Substitutions in an antibody against an N-acetyltransferase domain-containing protein

Target, an N-acetyltransferase domain-containing protein from Actinomycetota: MLTLRSTYLTGIFLENARTARVEDSNELEKLASKANEEMIQKRGGPTLDLLNPYYGDLPLMFSEAFESEDSEVVVGTIDEVIVGFGIAEIYELQDGAPHASIRSLYVEEEARSVGVGEVMMGALLDWAAERKAMAIDAVALPGDRQTKNFYETHGLVARAITVQRNLH

Starting antibody Fv (heavy chain HC and light chain LC, each numbered sequentially; unlabelled residues are the target's): VH: EVKLVESGGGLVKPGGSLKLSCAASGFPFDDYLMSWVRQSPEKRLEWVAEVTRRKGVTYYPDTVTGRFTISRDNAKNILYLEMSSLRSEDTAMYYCTRISLMPNYTFAIDYWGQGTLVTVSA VL: DILLTQSPASLSASVGETVTITCRASENIYSNLAWYQQKQGKSPQLLVYNANNLEEGVPSRFSGSGSDTQFSLKINTLQPEDFGTYYCQHDGYKTTTFGGGTKLEIK

All structures and outcomes here are predicted by a model, and none has been measured.

1. Q: HC Arg53 lies against target Glu130, with a salt bridge and a backbone hydrogen bond. HC Lys55 hydrogen-bonds to the backbone of Ala65, Ser68 and Ser71 and touches Glu69. Is HC Arg53→Leu/HC Lys55→Asp a predicted gain, loss or wash? A: A large loss, and the mutant cannot be placed reliably on the target. Removing positive charge and adding negative charge probably suits this acidic surface poorly. The starting sequence remains the working design.

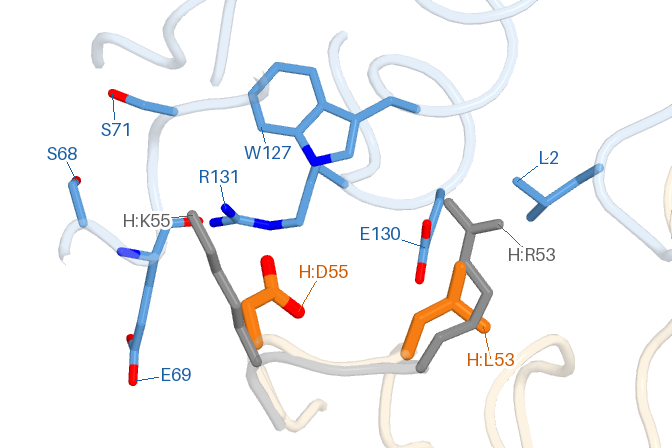
HC Arg53→Leu/HC Lys55→Asp overlaid on the starting pose near Ser68, Glu69, Ser71 and Glu130, with old side chains gray, new ones orange and target residues blue. Here and below, any dashes link polar atoms that lie close in one sampled model; the text follows the consensus of the predictions, so the two can differ.

2. Q: HC Leu101 touches Asp126, LC Asp91 has no stable contact, and LC Tyr93 rests on Pro98, Lys132 and Met134. How would HC Leu101→Ile/LC Asp91→Val/LC Tyr93→Trp change predicted engagement? A: It strengthens engagement, and all three carry forward. HC Ile101 adds Ala129, LC Val91 grazes Lys132, and LC Trp93 covers Gly96, Ala97, Pro98 and Met134. Better nonpolar contact may explain the gain, though no substitution can take the credit alone.

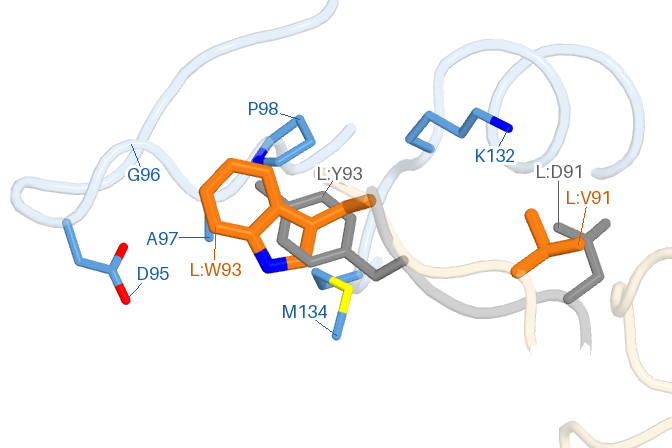
LC Tyr93→Trp/LC Asp91→Val beside Gly96, Ala97, Pro98, Lys132 and Met134.

3. Q: HC Glu50 forms a salt bridge with Lys132, HC Arg53 forms one with Glu130, and LC Gly92 brushes Lys132. Does HC Glu50→Gln/HC Arg53→Tyr/LC Gly92→Glu give better predicted affinity than the working design? A: No, far poorer, with no trustworthy binding orientation. Neutral glutamine and tyrosine cannot preserve the charge pairs, which is a likely cause.

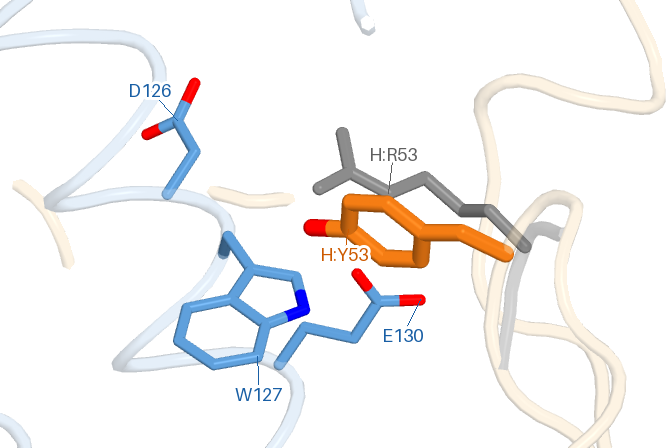
HC Arg53→Tyr overlaid on the working design's pose near Asp126, Trp127 and Glu130.

4. Q: Neither LC Tyr30 nor LC Thr96 touches the target consistently. What is the prediction for LC Tyr30→Gly/LC Thr96→Trp: gain, loss or wash? A: A gain, and both join the working design. LC Gly30 stays clear of the target and LC Trp96 only skims Lys132, so the contacts do little to explain the improvement.

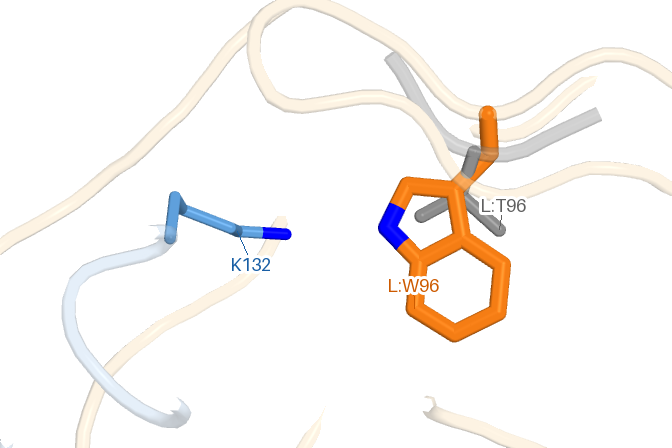
LC Thr96→Trp near Lys132.

5. Q: HC Val57 sits against Glu69 and Arg131, HC Tyr105 against Leu125, Asp126 and Ala129, and LC Gly92 lightly against Lys132. How would HC Val57→Lys/HC Tyr105→Lys/LC Gly92→Gln change modelled engagement? A: It weakens engagement greatly, leaving the binding position uncertain. One lysine may be repelled by Arg131, and the other may be a poor replacement for a ring over nonpolar Leu125. Even on an acidic surface, positive charge seems to need the right location.

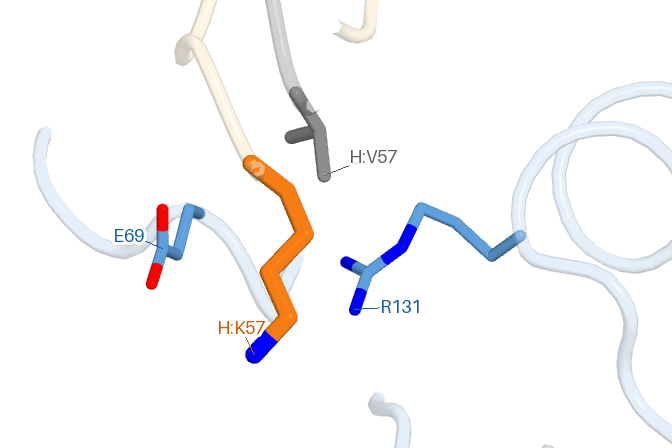
HC Val57→Lys near Glu69 and Arg131.

6. Q: HC Phe107 contacts Ala129, Glu130 and Lys132, while LC Gly92 just reaches Lys132. Does HC Phe107→Leu/LC Gly92→Ser improve predicted affinity? A: Yes, and both are kept. HC Leu107 retains only Lys132, which LC Ser92 still grazes. HC Tyr59 loses its packing against Lys132, and HC Ile101 leaves Ala129 and Glu130. These losses do not explain the gain, but they show that more contact need not mean a better prediction.

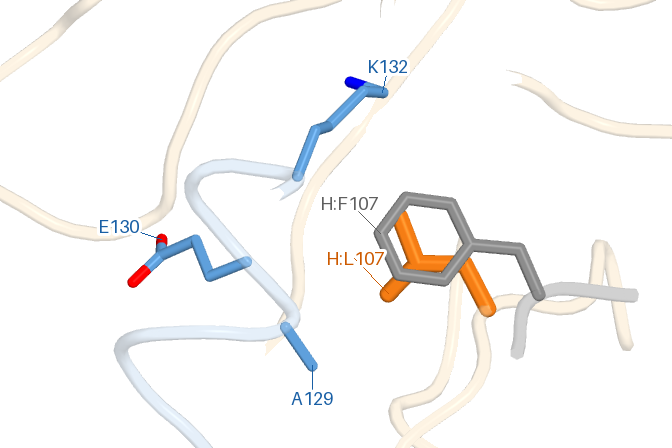
HC Phe107→Leu beside Ala129, Glu130 and Lys132.

7. Q: HC Leu33 leans on Glu130, and LC Trp93 spans Gly96, Ala97, Pro98, Lys132 and Met134. Is HC Leu33→Met/LC Trp93→Tyr a computed gain, loss or wash? A: A wash, so the working design stands. Both replacements touch the same residues as before, suggesting that methionine and tyrosine are adequate stand-ins. This also cautions against crediting tryptophan alone for mutant 2.

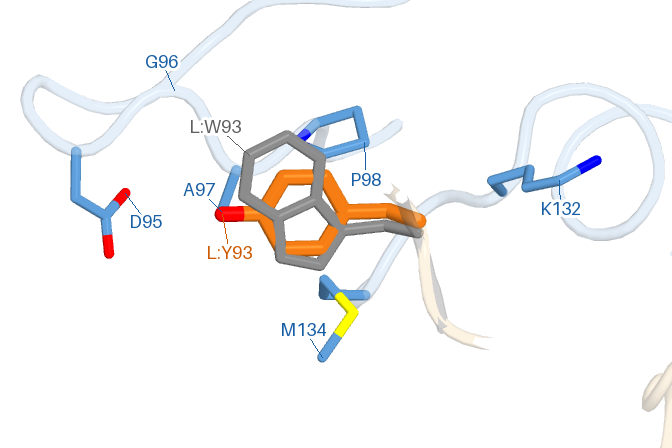
LC Trp93→Tyr beside Gly96, Ala97, Pro98, Lys132 and Met134.

8. Q: HC Glu50 pairs with the charge of Lys132, and HC Thr52 touches Glu130. What would HC Glu50→Tyr/HC Thr52→Ser do to predicted engagement? A: It weakens engagement sharply. HC Tyr50 lies against Lys132 and hydrogen-bonds to the Glu130 backbone, while HC Ser52 still touches Glu130. HC Tyr59 gains a backbone bond to Arg131, and HC Lys55 loses its bond to Ala65. The new hydrogen bonds apparently cannot replace the salt bridge.

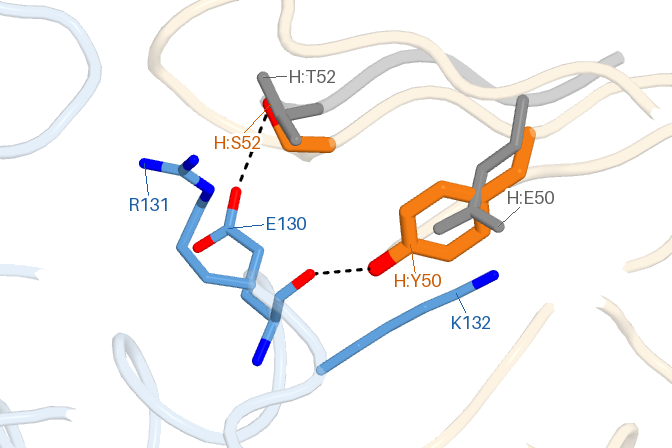
HC Glu50→Tyr/HC Thr52→Ser beside Glu130, Arg131 and Lys132.

9. Q: HC Leu33 touches Glu130, HC Glu50 bridges to Lys132, and HC Tyr105 covers Leu125 and Asp126. Does HC Leu33→Asp/HC Glu50→Asp/HC Tyr105→Phe raise predicted affinity? A: No, affinity is poorer. HC Asp50 keeps the salt bridge and HC Phe105 keeps the ring's contacts, but HC Asp33 puts negative charge beside Glu130. Repulsion is the likeliest cause, and may be why HC Arg53 loses its packing and backbone bond there.

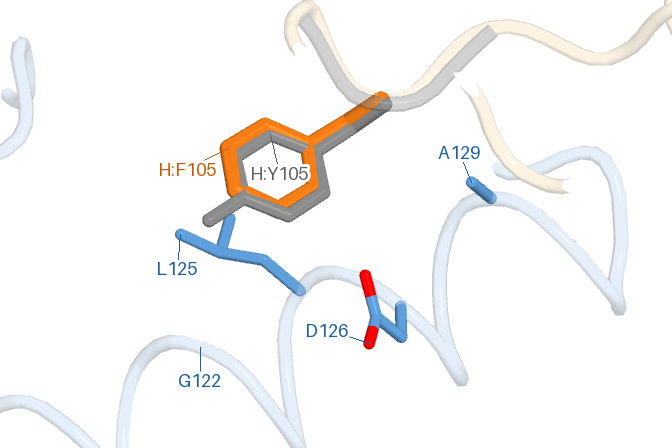
HC Tyr105→Phe near Gly122, Leu125, Asp126 and Ala129.

10. Q: HC Glu50 is the charge partner of Lys132, and LC Trp93 stretches from the Gly96–Pro98 strand to Lys132 and Met134. Gain, loss or wash in the prediction for HC Glu50→Arg/LC Trp93→Phe? A: A large loss. HC Arg50 finds no lasting contact, and LC Phe93 gives up Gly96 and Met134. The charge reversal probably turns attraction to Lys132 into repulsion, though the smaller ring may contribute too.

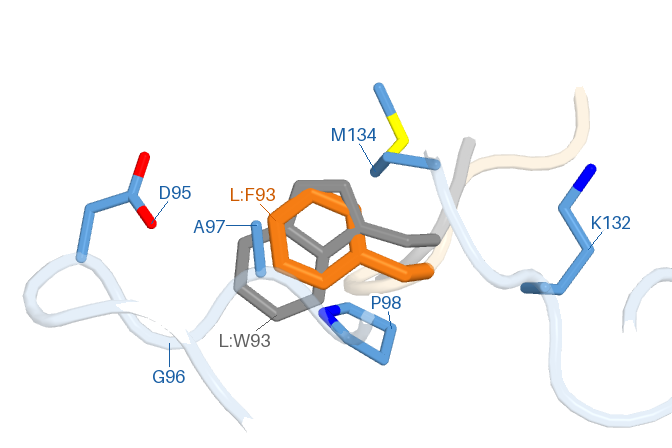
LC Trp93→Phe near Gly96, Ala97, Pro98, Lys132 and Met134.

11. Q: HC Tyr59 hydrogen-bonds to Arg131, and HC Ile101 rests on Asp126. How would HC Tyr59→His/HC Ile101→Thr alter computed engagement? A: It weakens engagement greatly. HC Thr101 still touches Asp126, but HC His59 loses hold of the target, perhaps because it is too short to reach Arg131. HC Arg54 gains a salt bridge to Glu72 and a contact with Thr19, evidently without compensating.

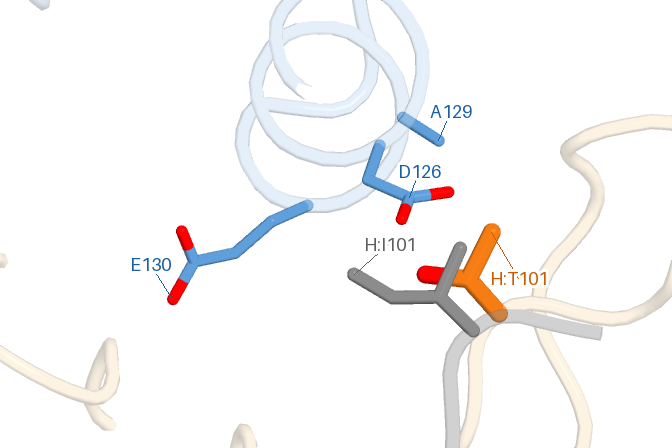
HC Ile101→Thr near Asp126, Ala129 and Glu130.

12. Q: HC Leu33 lies against Glu130, and HC Leu107 against Lys132. Does HC Leu33→Met/HC Leu107→Asp give better expected affinity? A: No, poorer. HC Met33 keeps its contact, and HC Asp107 makes a salt bridge with Lys132. Since the methionine was tolerated in mutant 7, suspicion falls on the aspartate. Stripping water from another charged group may cost more than the bridge returns.

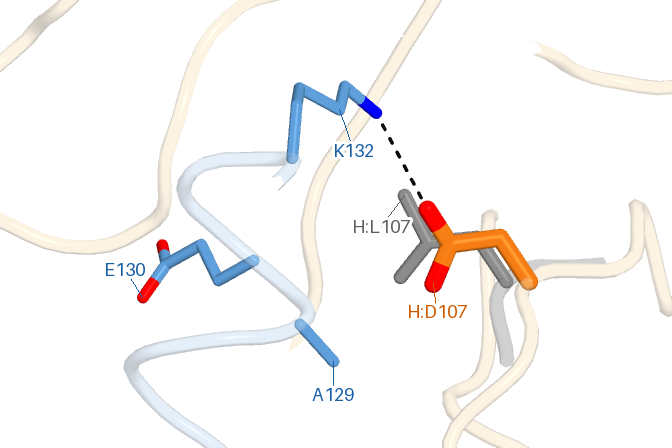
HC Leu107→Asp near Ala129, Glu130 and Lys132.

13. Q: HC Glu50 and HC Arg53 hold salt bridges to Lys132 and Glu130, respectively. Is HC Glu50→Ser/HC Arg53→Lys a modelled gain, loss or wash? A: A large loss. HC Ser50 hardly reaches Lys132. HC Lys53 keeps the packing and backbone bond to Glu130 but forms no salt bridge despite its charge, and HC Lys55 loses its packing against Ser68 and Glu69. Losing both bridges is the probable reason.

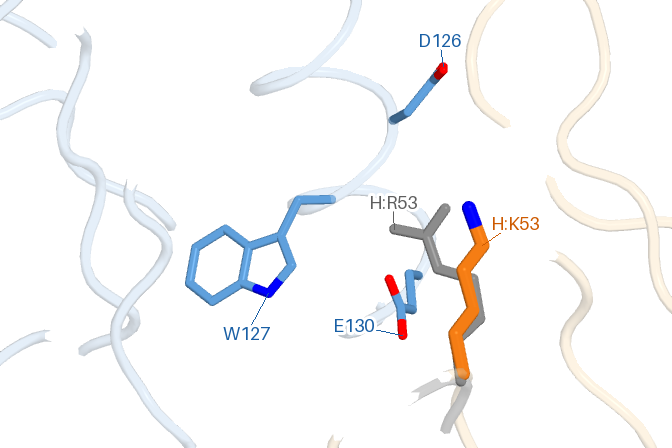
HC Arg53→Lys near Asp126, Trp127 and Glu130.

14. Q: HC Leu33, HC Thr52 and HC Arg53 all touch Glu130, the arginine adding a salt bridge and a backbone bond. How would HC Leu33→Ala/HC Thr52→Met/HC Arg53→Pro change predicted engagement? A: It weakens engagement severely. HC Ala33 falls out of contact, while HC Met52 extends to Arg131. HC Pro53 still touches Glu130 but has neither a charge nor a backbone NH to offer. HC Arg54 takes over the salt bridge, so the close fit around Glu130 seems to matter along with charge.

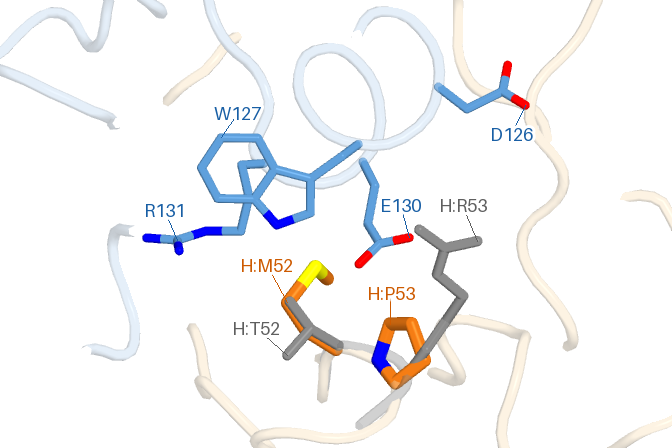
HC Arg53→Pro/HC Thr52→Met near Asp126, Trp127, Glu130 and Arg131.

15. Q: HC Leu33 borders Glu130, and HC Ile101 borders Asp126. Does HC Leu33→Tyr/HC Ile101→Val improve computed affinity? A: No, it is far poorer. HC Tyr33 still touches Glu130, and HC Val101 adds Ala129 and Glu130, but HC Arg53 loses its backbone bond. The bulky tyrosine may crowd this site, although valine's part cannot be separated out.

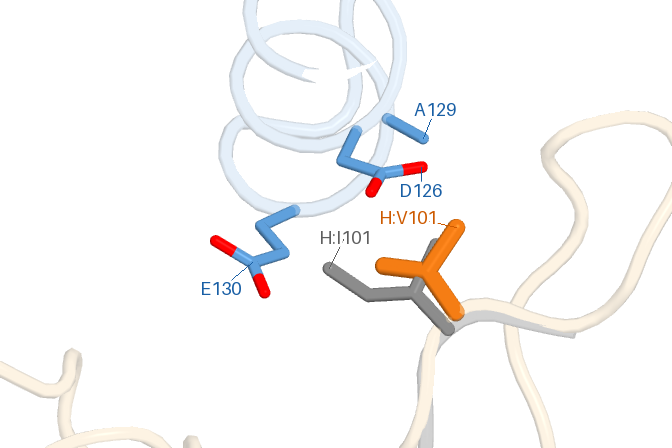
HC Ile101→Val near Asp126, Ala129 and Glu130.

The best design is mutant 6, predicted to be far better than the start and to have a confidently modelled interface. It carries HC Leu101→Ile/HC Phe107→Leu and LC Tyr30→Gly/LC Asp91→Val/LC Gly92→Ser/LC Tyr93→Trp/LC Thr96→Trp.

Final sequence: VH: EVKLVESGGGLVKPGGSLKLSCAASGFPFDDYLMSWVRQSPEKRLEWVAEVTRRKGVTYYPDTVTGRFTISRDNAKNILYLEMSSLRSEDTAMYYCTRISIMPNYTLAIDYWGQGTLVTVSA VL: DILLTQSPASLSASVGETVTITCRASENIGSNLAWYQQKQGKSPQLLVYNANNLEEGVPSRFSGSGSDTQFSLKINTLQPEDFGTYYCQHVSWKTWTFGGGTKLEIK

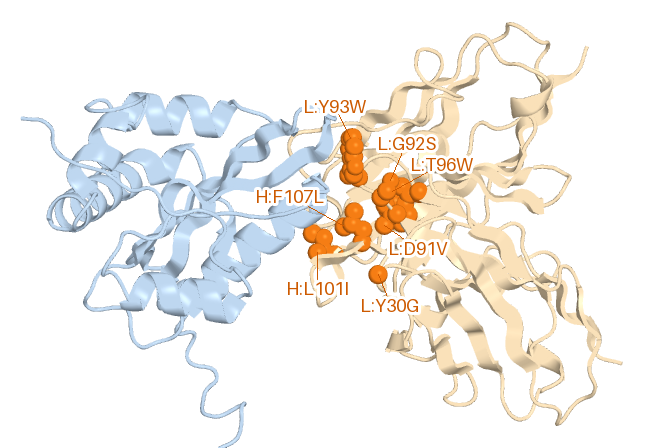
The whole final complex, with the target pale blue, the binder pale orange and side chains that differ from the start as orange spheres.

What does this target want from a binder? The predictions favor complementary charges at the end of the target's Leu125–Arg131 helical stretch: HC Arg53 for Glu130, and HC Glu50 for neighboring Lys132. Every mutant that changes either fares worse, though always alongside other substitutions, and the mildest such loss keeps an acid at HC 50. They also favor retaining HC Lys55 to donate hydrogen bonds to the backbone around Ser68, HC Tyr59 to reach Arg131, and compact HC Thr52 and HC Val57 nearby.

Around these polar contacts, the predictions favor medium-sized nonpolar side chains: leucine or methionine at HC 33, isoleucine at HC 101 and leucine at HC 107. They favor an aromatic ring at HC 105 over Leu125, tryptophan or tyrosine at LC 93 over Pro98 and Met134, and a small residue at LC 92. They argue against acid or extra bulk beside Glu130, positive charge facing Arg131 or Lys132, and trading the nonpolar contact at HC 107 for another salt bridge.